Target, an ArsR family transcriptional regulator from Halobacteriales: MLGGHGKVKILVALLSENDRDLNATEISRLADIDRTTFYEHIGDLREYGLVIETRTVGNSQMYRINRDSPAAEDLASMEWSLLDAIE

Starting design, an 88-residue minibinder: DDKAKKIIKIAIQIIKHFLPVIRKIPDSKSPRDVPKEIRKLMMDFADEFERDNGDDDDEDDDIYIIAAAAAYRIAEKLYKKLIKKKKK

A model of the two together, with the target as the first chain:
């Protein structure tokens, strides 16, 4: 039962490549999951507003972190508070 | 706001596990490698965290995901900060 586990791995893979979009193969490889697991979870990440589809390259759908989501604003606010707490 | 507080607590716990490891990353690693190194630490933590969590409740799923994203971004910034200090 690794639902949150798989979603976290996909999210971290995309965060680590924040300056470009990636296809399902690249994301699955970076996250160390299979393509089936990727497709099981990517819909929820899009529904949460954390990941967006950007473009199609050949036959591959590309994905990227959604920098404009309301969750991204909450993360930015919490990031500042967390840096103060840890230092 | 109980949800925000839970997210913060989880993110702090994740970062505290990584601080000793981040401080030991060798000076030979370039700033361009930082996202890769932090990604590896987060992947290992995600596997370990799921084993410690006995409750598989879907309602908590988004809290965990948001906390992990916050922890990743903060760990990256801490590592970049440590690299700058070593250049002095």
């Amino acid at each position: 039962m690794l639902g949150g586990h798989g979603k976290v791995k996909i999210l971290v893979a995309l965060l680590s490549e924040n300056d470009r979009d990636l296809n399902a193969t690249e994301i699955s490889r970076l996250a160390d999951i299979d393509r089936t697991t990727f497709y099981e979870h990517i819909g929820d990440l899009r529904e949460y507003g954390l990941v967006i589809e950007t473009r199609t390259v050949g036959n591959s759908q590309m994905y990227r972190i959604n920098r404009d989501s309301p969750a991204a604003e909450d993360l930015a606010s919490m990031e500042w508070s967390l840096l103060d707490a840890i230092e | 706001d109980d949800k925000a507080k839970k997210i913060i607590k989880i993110a702090i716990q994740i970062i505290k596990h990584f601080l000793p490891v981040i401080r030991k990353i060798p000076d030979s690693k370039s700033p361009r490698d930082v996202p890769k190194e932090i990604r590896k630490l987060m992947m290992d933590f995600a596997d370990e965290f799921e084993r410690d969590n006995g409750d598989d409740d879907d309602e908590d799923d988004d809290i965990y995901i948001i906390a992990a994203a916050a922890a990743y971004r903060i760990a990256e910034k801490l590592y970049k900060k440590l690299i700058k200090k070593k250049k002095k």

The site is mostly helical. It takes in the target's N-terminal stretch from L2 to D19, L30 and A31, a patch around Y48 and L50, and the C-terminal stretch from A72 to E87. The starting design has no reliable placement on the target and is the first running best. All structures and outcomes here are computed, and none has been confirmed by experiment.

Trial 1 makes I8V and A11S, and the predicted outcome is a loss of binding. Both mutations lie in the binder's first helix, one shortening a hydrophobic side chain and the other adding a hydroxyl. Neither parent nor mutant docks convincingly, so there are no contacts to explain the drop. The starting design stays.

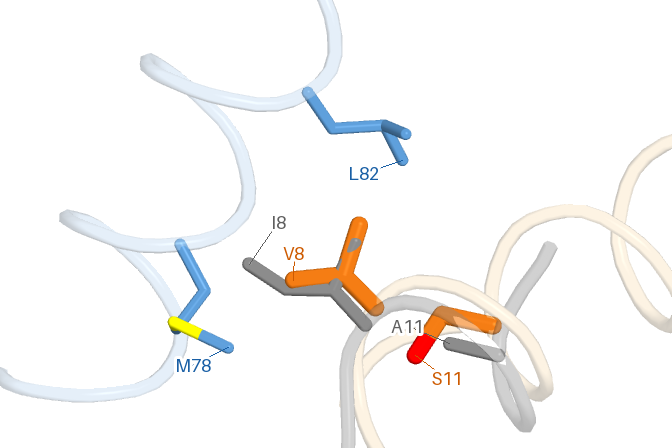
I8V and A11S near target M78 and L82, with old side chains in gray, new ones in orange and target residues in blue. Throughout, dashed lines are the polar contacts of just the one model drawn; the text goes by what most predictions agree on, which may be fewer bonds.

In trial 2, the I8G, P35R mutant should bind more avidly than the running best. A defined complex now appears, in which binder G8 just grazes target M78 and binder R35, in the second helix, hydrogen-bonds to the backbone of target S16. Proline has no donor to offer there, so the arginine may help fix the binder in place, though removing bulk at position 8 could also contribute. Both mutations are carried forward.

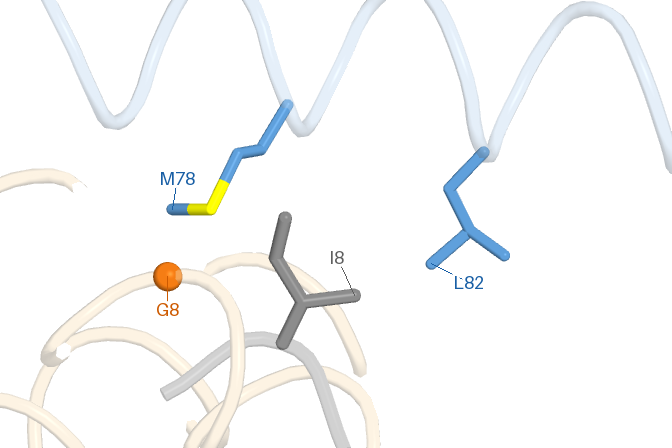
I8G beside target M78 and L82.

Trial 3 combines K9L and D47E, which probably leave the binder holding the target far less tightly. Binder K9 has no persistent partner, but D47 in the second helix forms a salt bridge with the target's own K9. Glutamate keeps the charge and carries it one methylene farther out, perhaps too far, although the leucine may also do harm. The complex is no longer well defined, and the pair is dropped.

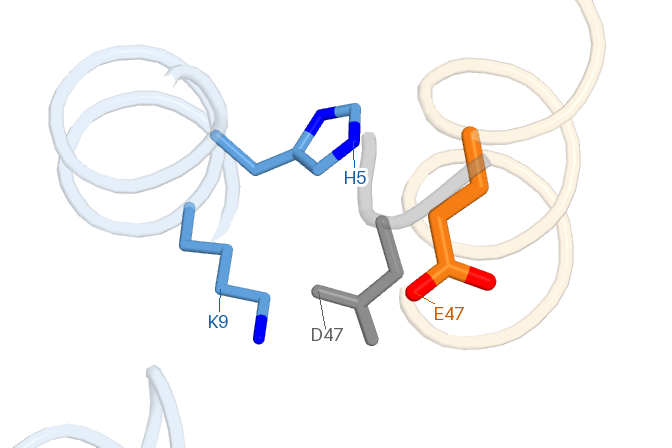
D47E with target H5 and K9.

The R35L, A69W variant of trial 4 is, as modelled, a much weaker binder. Leucine cannot make the hydrogen bond from binder R35 to target S16. In the binder's third helix, tryptophan puts a large double ring where alanine rests against target L11. Either the missing bond or crowding could explain why the binder no longer settles on the target, and neither mutation is kept.

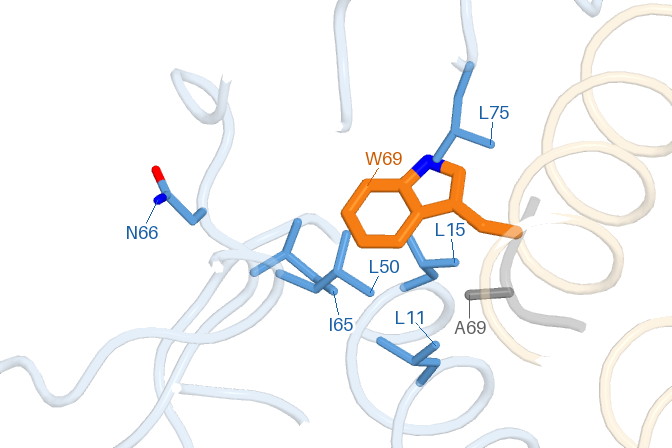
A69W among target L11, L15, L50, I65, N66 and L75.

Trial 5 brings E50A and R73F, and the computed outcome is a large loss of binding. In the running best, binder E50 lies against target H5, while binder R73 leans on target L15 and pairs with target E79. Phenylalanine could replace the arginine's nonpolar contact but not its salt bridge, which is one plausible reason that no reliable complex forms. The running best stands.

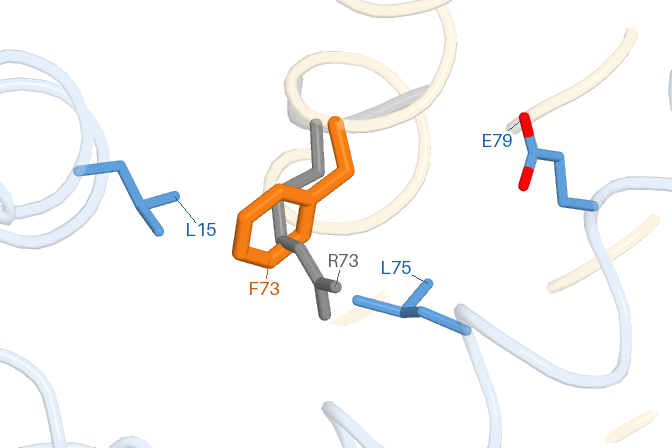
R73F near target L15, L75 and E79.

The A4Q, Y72S mutant of trial 6 should bind far less avidly than the running best. Binder A4 sits against target D74, and the ring of binder Y72 covers target V12, L15 and S16. Serine keeps a hydroxyl but gives up that broad surface, which seems the likelier problem, though the glutamine cannot be cleared. The docking becomes uncertain, and both are discarded.

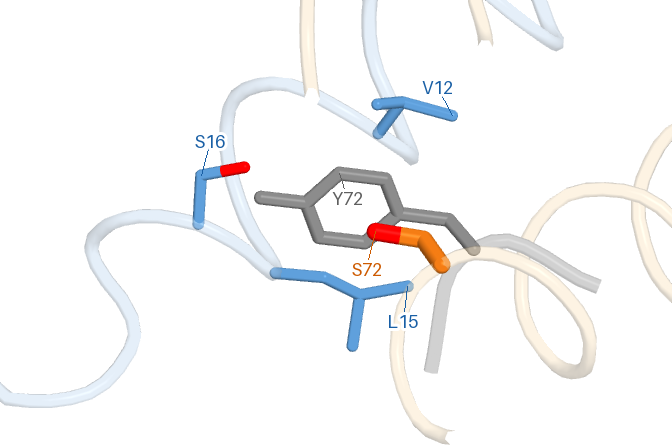
Y72S opposite target V12, L15 and S16.

Trial 7 makes D1E, I12T and Y72S, and the binder probably ends up binding much less tightly, again without a dependable placement. Neither binder D1 nor I12 has a lasting target contact in the running best. A second large loss with Y72S, in different company, strengthens the inference that the ring over target V12 and L15 matters. Nothing is kept.

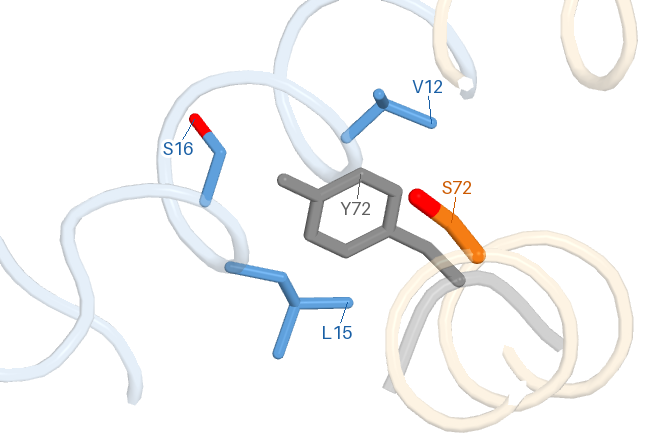
Y72S in this variant, with target V12, L15 and S16.

In trial 8, the D58E, A68L variant appears in the model to be a weaker binder. Both sites are in the binder's third helix, where D58 has no regular partner and A68 fits against target V8. A leucine may be too large for a spot where the helices approach so closely, but the mutant has no trustworthy complex in which to check. It is set aside.

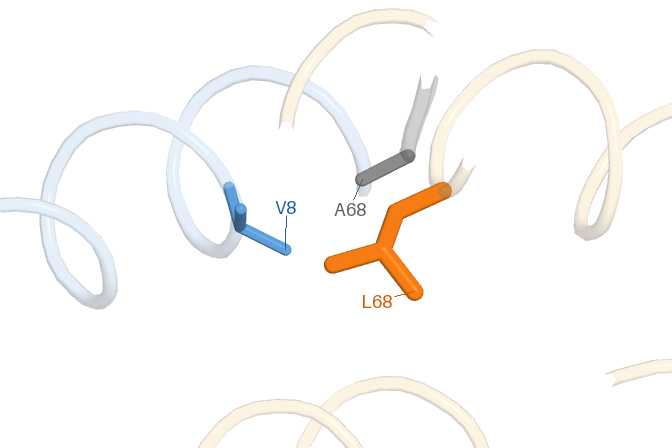
A68L facing target V8.

Trial 9 pairs D61E with A69F, and the predicted outcome is a gain in binding. Binder D61 only brushes target G4, whereas the longer glutamate reaches target K7 and forms a salt bridge. Binder A69 touches only target L11, while the phenylalanine also reaches target L15, L50, I65 and L75, apparently filling a hydrophobic pocket. So this position can take a ring, and the loss in trial 4 may reflect tryptophan's greater size or R35L.

Some neighbouring contacts go, including binder R73 on target L15, while binder I15 finds target I86 and binder R32 pairs with target E17. Both mutations join the running best.

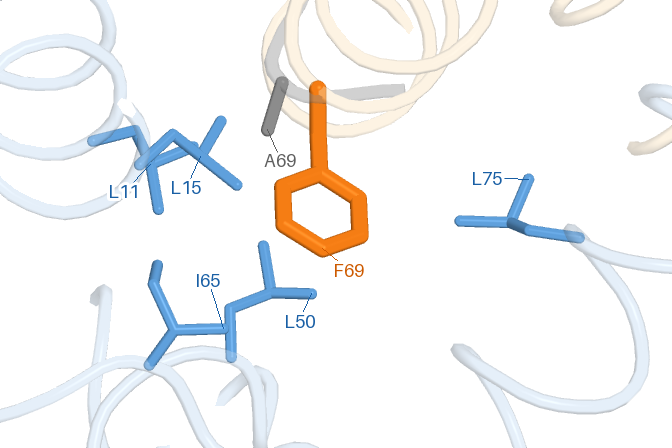
A69F among target L11, L15, L50, I65 and L75.

The A4M, E50A mutant of trial 10 should bind more avidly than the running best. Binder A4 by now only skims target M78, and methionine extends across target D74, L75 and M78, a largely nonpolar patch that suits its flexible chain. Binder E50 makes glancing contact with target G3 and H5, whereas alanine nestles against H5. Binder I74 and K77 let go of target L83, but the pair is retained. That E50A is acceptable here points toward R73F as the trouble in trial 5.

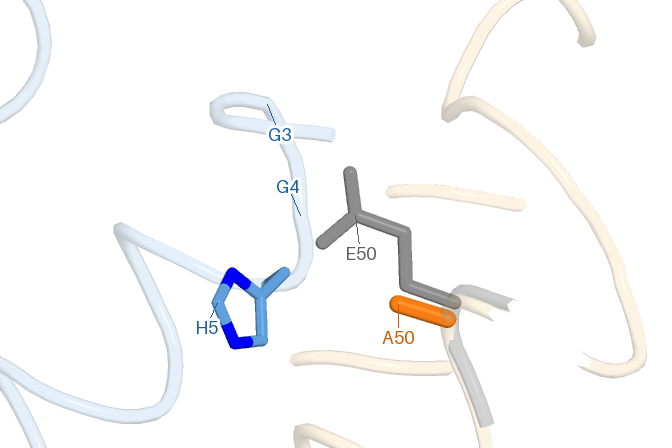
E50A beside target G3, G4 and H5.

Trial 11 makes I65M and I66L, which probably leave the binder binding more tightly. Binder I65 contacts target G4, K7 and Y48. Methionine gives up G4 but reaches target L11, L45 and L50 as well. The leucine at binder position 66 keeps target L75 and adds Y48. Replacing two beta-branched residues may let the third helix fit this hydrophobic surface better, and binder K77 also regains target L83. Both are carried forward.

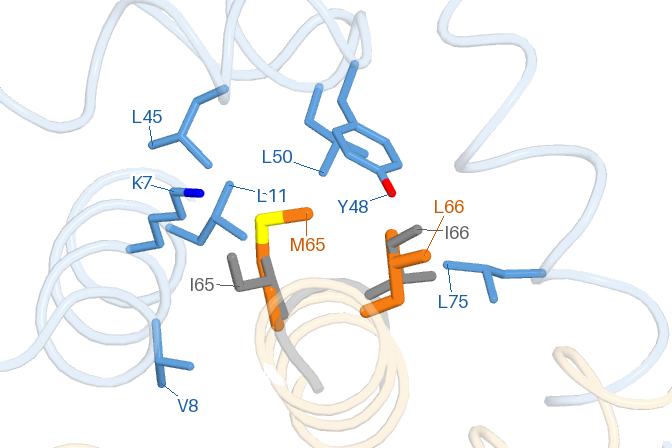
I65M and I66L with target K7, V8, L11, L45, Y48, L50 and L75.

The M4Q, R73I variant of trial 12 is modelled as a much weaker binder. Glutamine loses target M78 and keeps only a light touch on target D74 and L75. Binder R73 hydrogen-bonds to the backbone of target A72 and pairs with target E79, and isoleucine trades these for contact with target L15. Binder L66 and F69 also come away from target L75. Each substitution seems to supply the wrong chemistry, polar on a greasy patch and nonpolar beside an acid, and neither survives.

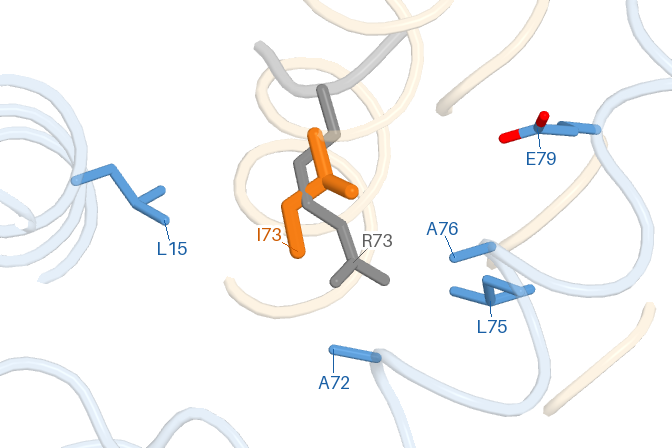
R73I with target L15, A72, L75, A76 and E79.

Trial 13 introduces R35G and A46P, and the expected outcome is a loss of binding. Glycine gives up the hydrogen bond from binder R35 to target S16 and its contact with target N18. Proline loses the faint contacts of binder A46 with target H5, V8 and K9, and may distort the second helix. That would fit the loss of the neighbouring salt bridge between binder D47 and target K9. The running best is unchanged.

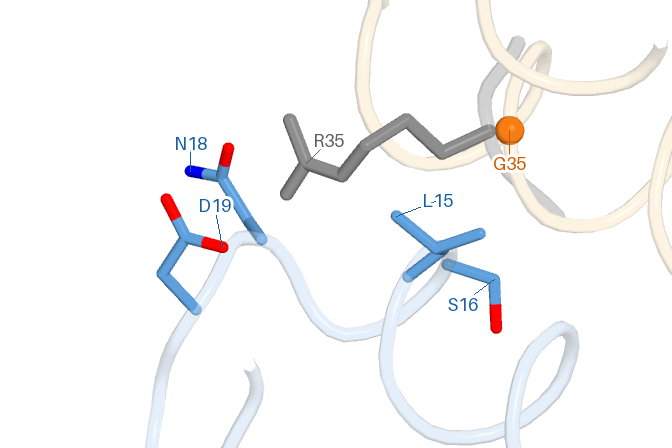
R35G near target L15, S16, N18 and D19.

In trial 14, the R35I, L78F mutant should bind far less avidly than the running best. Isoleucine cannot donate the arginine's hydrogen bond at target S16, and phenylalanine enlarges a binder leucine that already lies against target L83 and I86. With no convincing complex left, the two effects cannot be separated. Both are dropped.

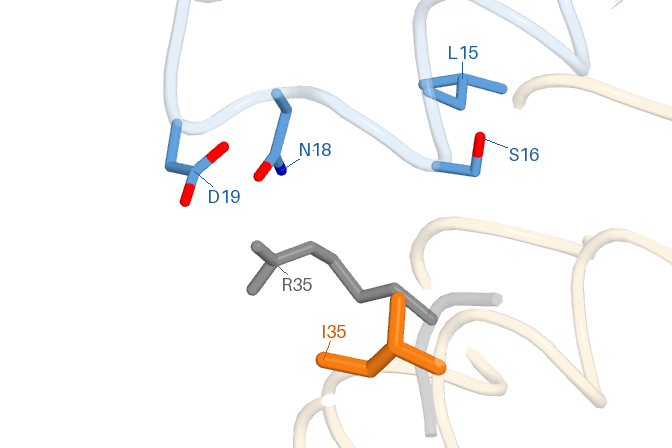
R35I near target L15, S16, N18 and D19.

Trial 15 makes M43F, G54P and K81R, and together they probably tighten binding. Binder F43 keeps the methionine's contacts with target K9, V12, A13 and A31 and adds L30, as though the ring fills this hollow more completely. Binder K81 hydrogen-bonds to the backbone of target L83. Arginine loses that bond, but spreads along target W80, L83 and E87 and forms a salt bridge with target D84. Binder position 54 is in a loop and has no stable target contact before or after. All three are carried forward, with the credit unresolved.

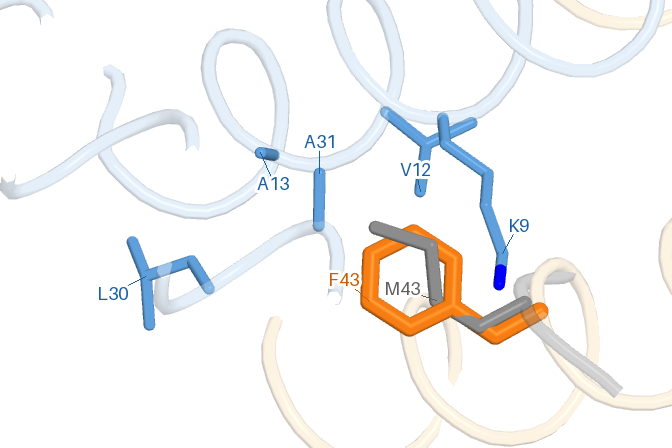
M43F among target K9, V12, A13, L30 and A31.

The D62L, I74A variant of trial 16 is, in the model, a weaker binder. Binder position 62 touches target Y48 as either aspartate or leucine, so the added hydrophobicity brings no new partner. Shrinking binder I74 keeps target E79 but releases L82, and binder I12 also leaves target I86. Looser packing on the target's C-terminal helix is a reasonable explanation, and the pair is not kept.

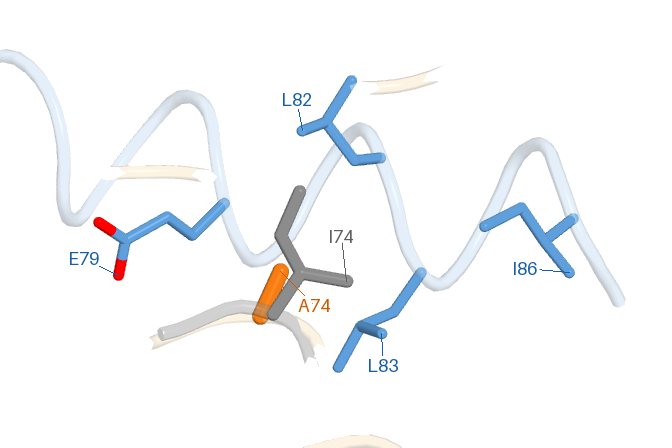
I74A with target E79, L82, L83 and I86.

Trial 17 combines R35I and F43L, and the predicted outcome is a large loss of binding. By now binder R35 hydrogen-bonds to target S16 and N18 and pairs with target D19, whereas isoleucine merely rests on S16. Leucine at binder position 43 holds target K9 and A31 but loses V12, A13 and L30. Binder R39 also loses its salt bridge with target E17. The second helix seems to be loosened at both a polar and a hydrophobic anchor, and the running best stays.

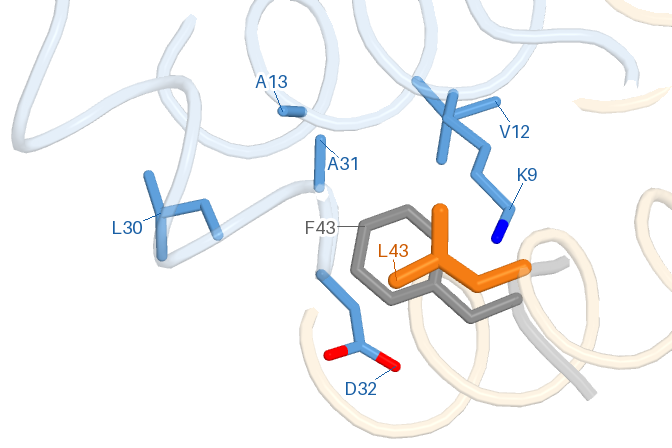
F43L with target K9, V12, A13, L30, A31 and D32.

The Y72F, R73F mutant of trial 18 should bind far less avidly than the running best. Binder F72 covers target V12, L15 and S16 just as tyrosine does. Binder F73 keeps target L15 but forfeits the hydrogen bond to target A72 and the salt bridge with target E79, and the binder's first helix slips off target L75 and I86. The arginine is the likelier cause, although a role for the tyrosine hydroxyl is not excluded. Neither mutation is retained.

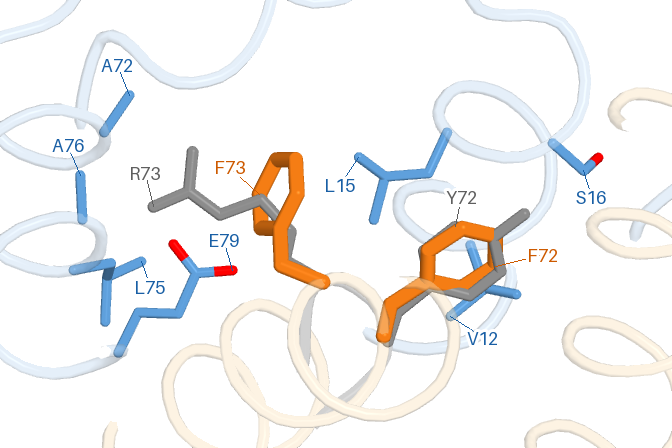
Y72F and R73F with target V12, L15, S16, A72, L75, A76 and E79.

The overall best is the design from trial 15, which carries A4M, I8G, P35R, M43F, E50A, G54P, D61E, I65M, I66L, A69F and K81R. It has a well-defined modelled interface and is predicted to bind far better than the start.

Final design: DDKMKKIGKIAIQIIKHFLPVIRKIPDSKSPRDVRKEIRKLMFDFADEFARDNPDDDDEDEDIYMLAAFAAYRIAEKLYKRLIKKKKK

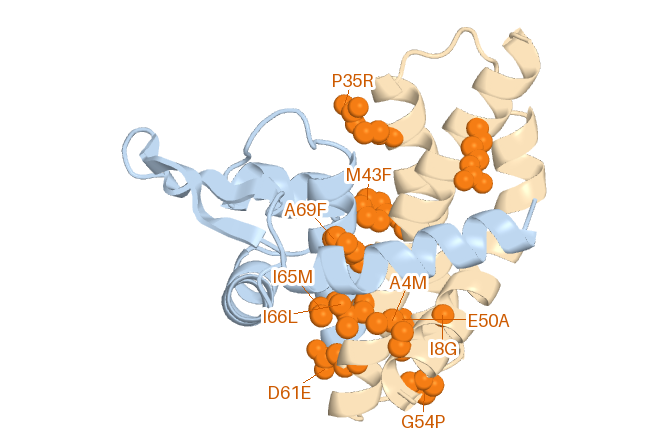
The whole final complex, with the target pale blue, the binder pale orange and side chains that differ from the start as orange spheres.

For this target, the predictions favor a hydrophobic core built on the binder's third helix. M65, L66 and F69 cover the surface formed by target L11, L15, Y48, L50 and L75, with an aromatic ring at binder position 72 over target V12 and L15, and a small residue at 68 against target V8. Around that core, they favor binder F43 near target L30 and A31, binder M4 on target L75 and M78, and binder I74 and L78 along target L82 and L83.

At the rim they favor matched charges and hydrogen bonds. Binder R35 serves target S16, N18 and D19, and binder R73 serves the backbone of target A72 and the carboxylate of E79. Binder R81 pairs with target D84, while binder D47 and E61 meet target K9 and K7.

Because the mutations always come in groups, these preferences are inferences, and they are firmest for R35 and R73, where every replacement accompanies a predicted loss. The models argue against swapping either arginine for a nonpolar residue, stripping the ring from position 72, shrinking F43 or I74, enlarging A68, placing glutamine at position 4, or putting proline at position 46 in the second helix.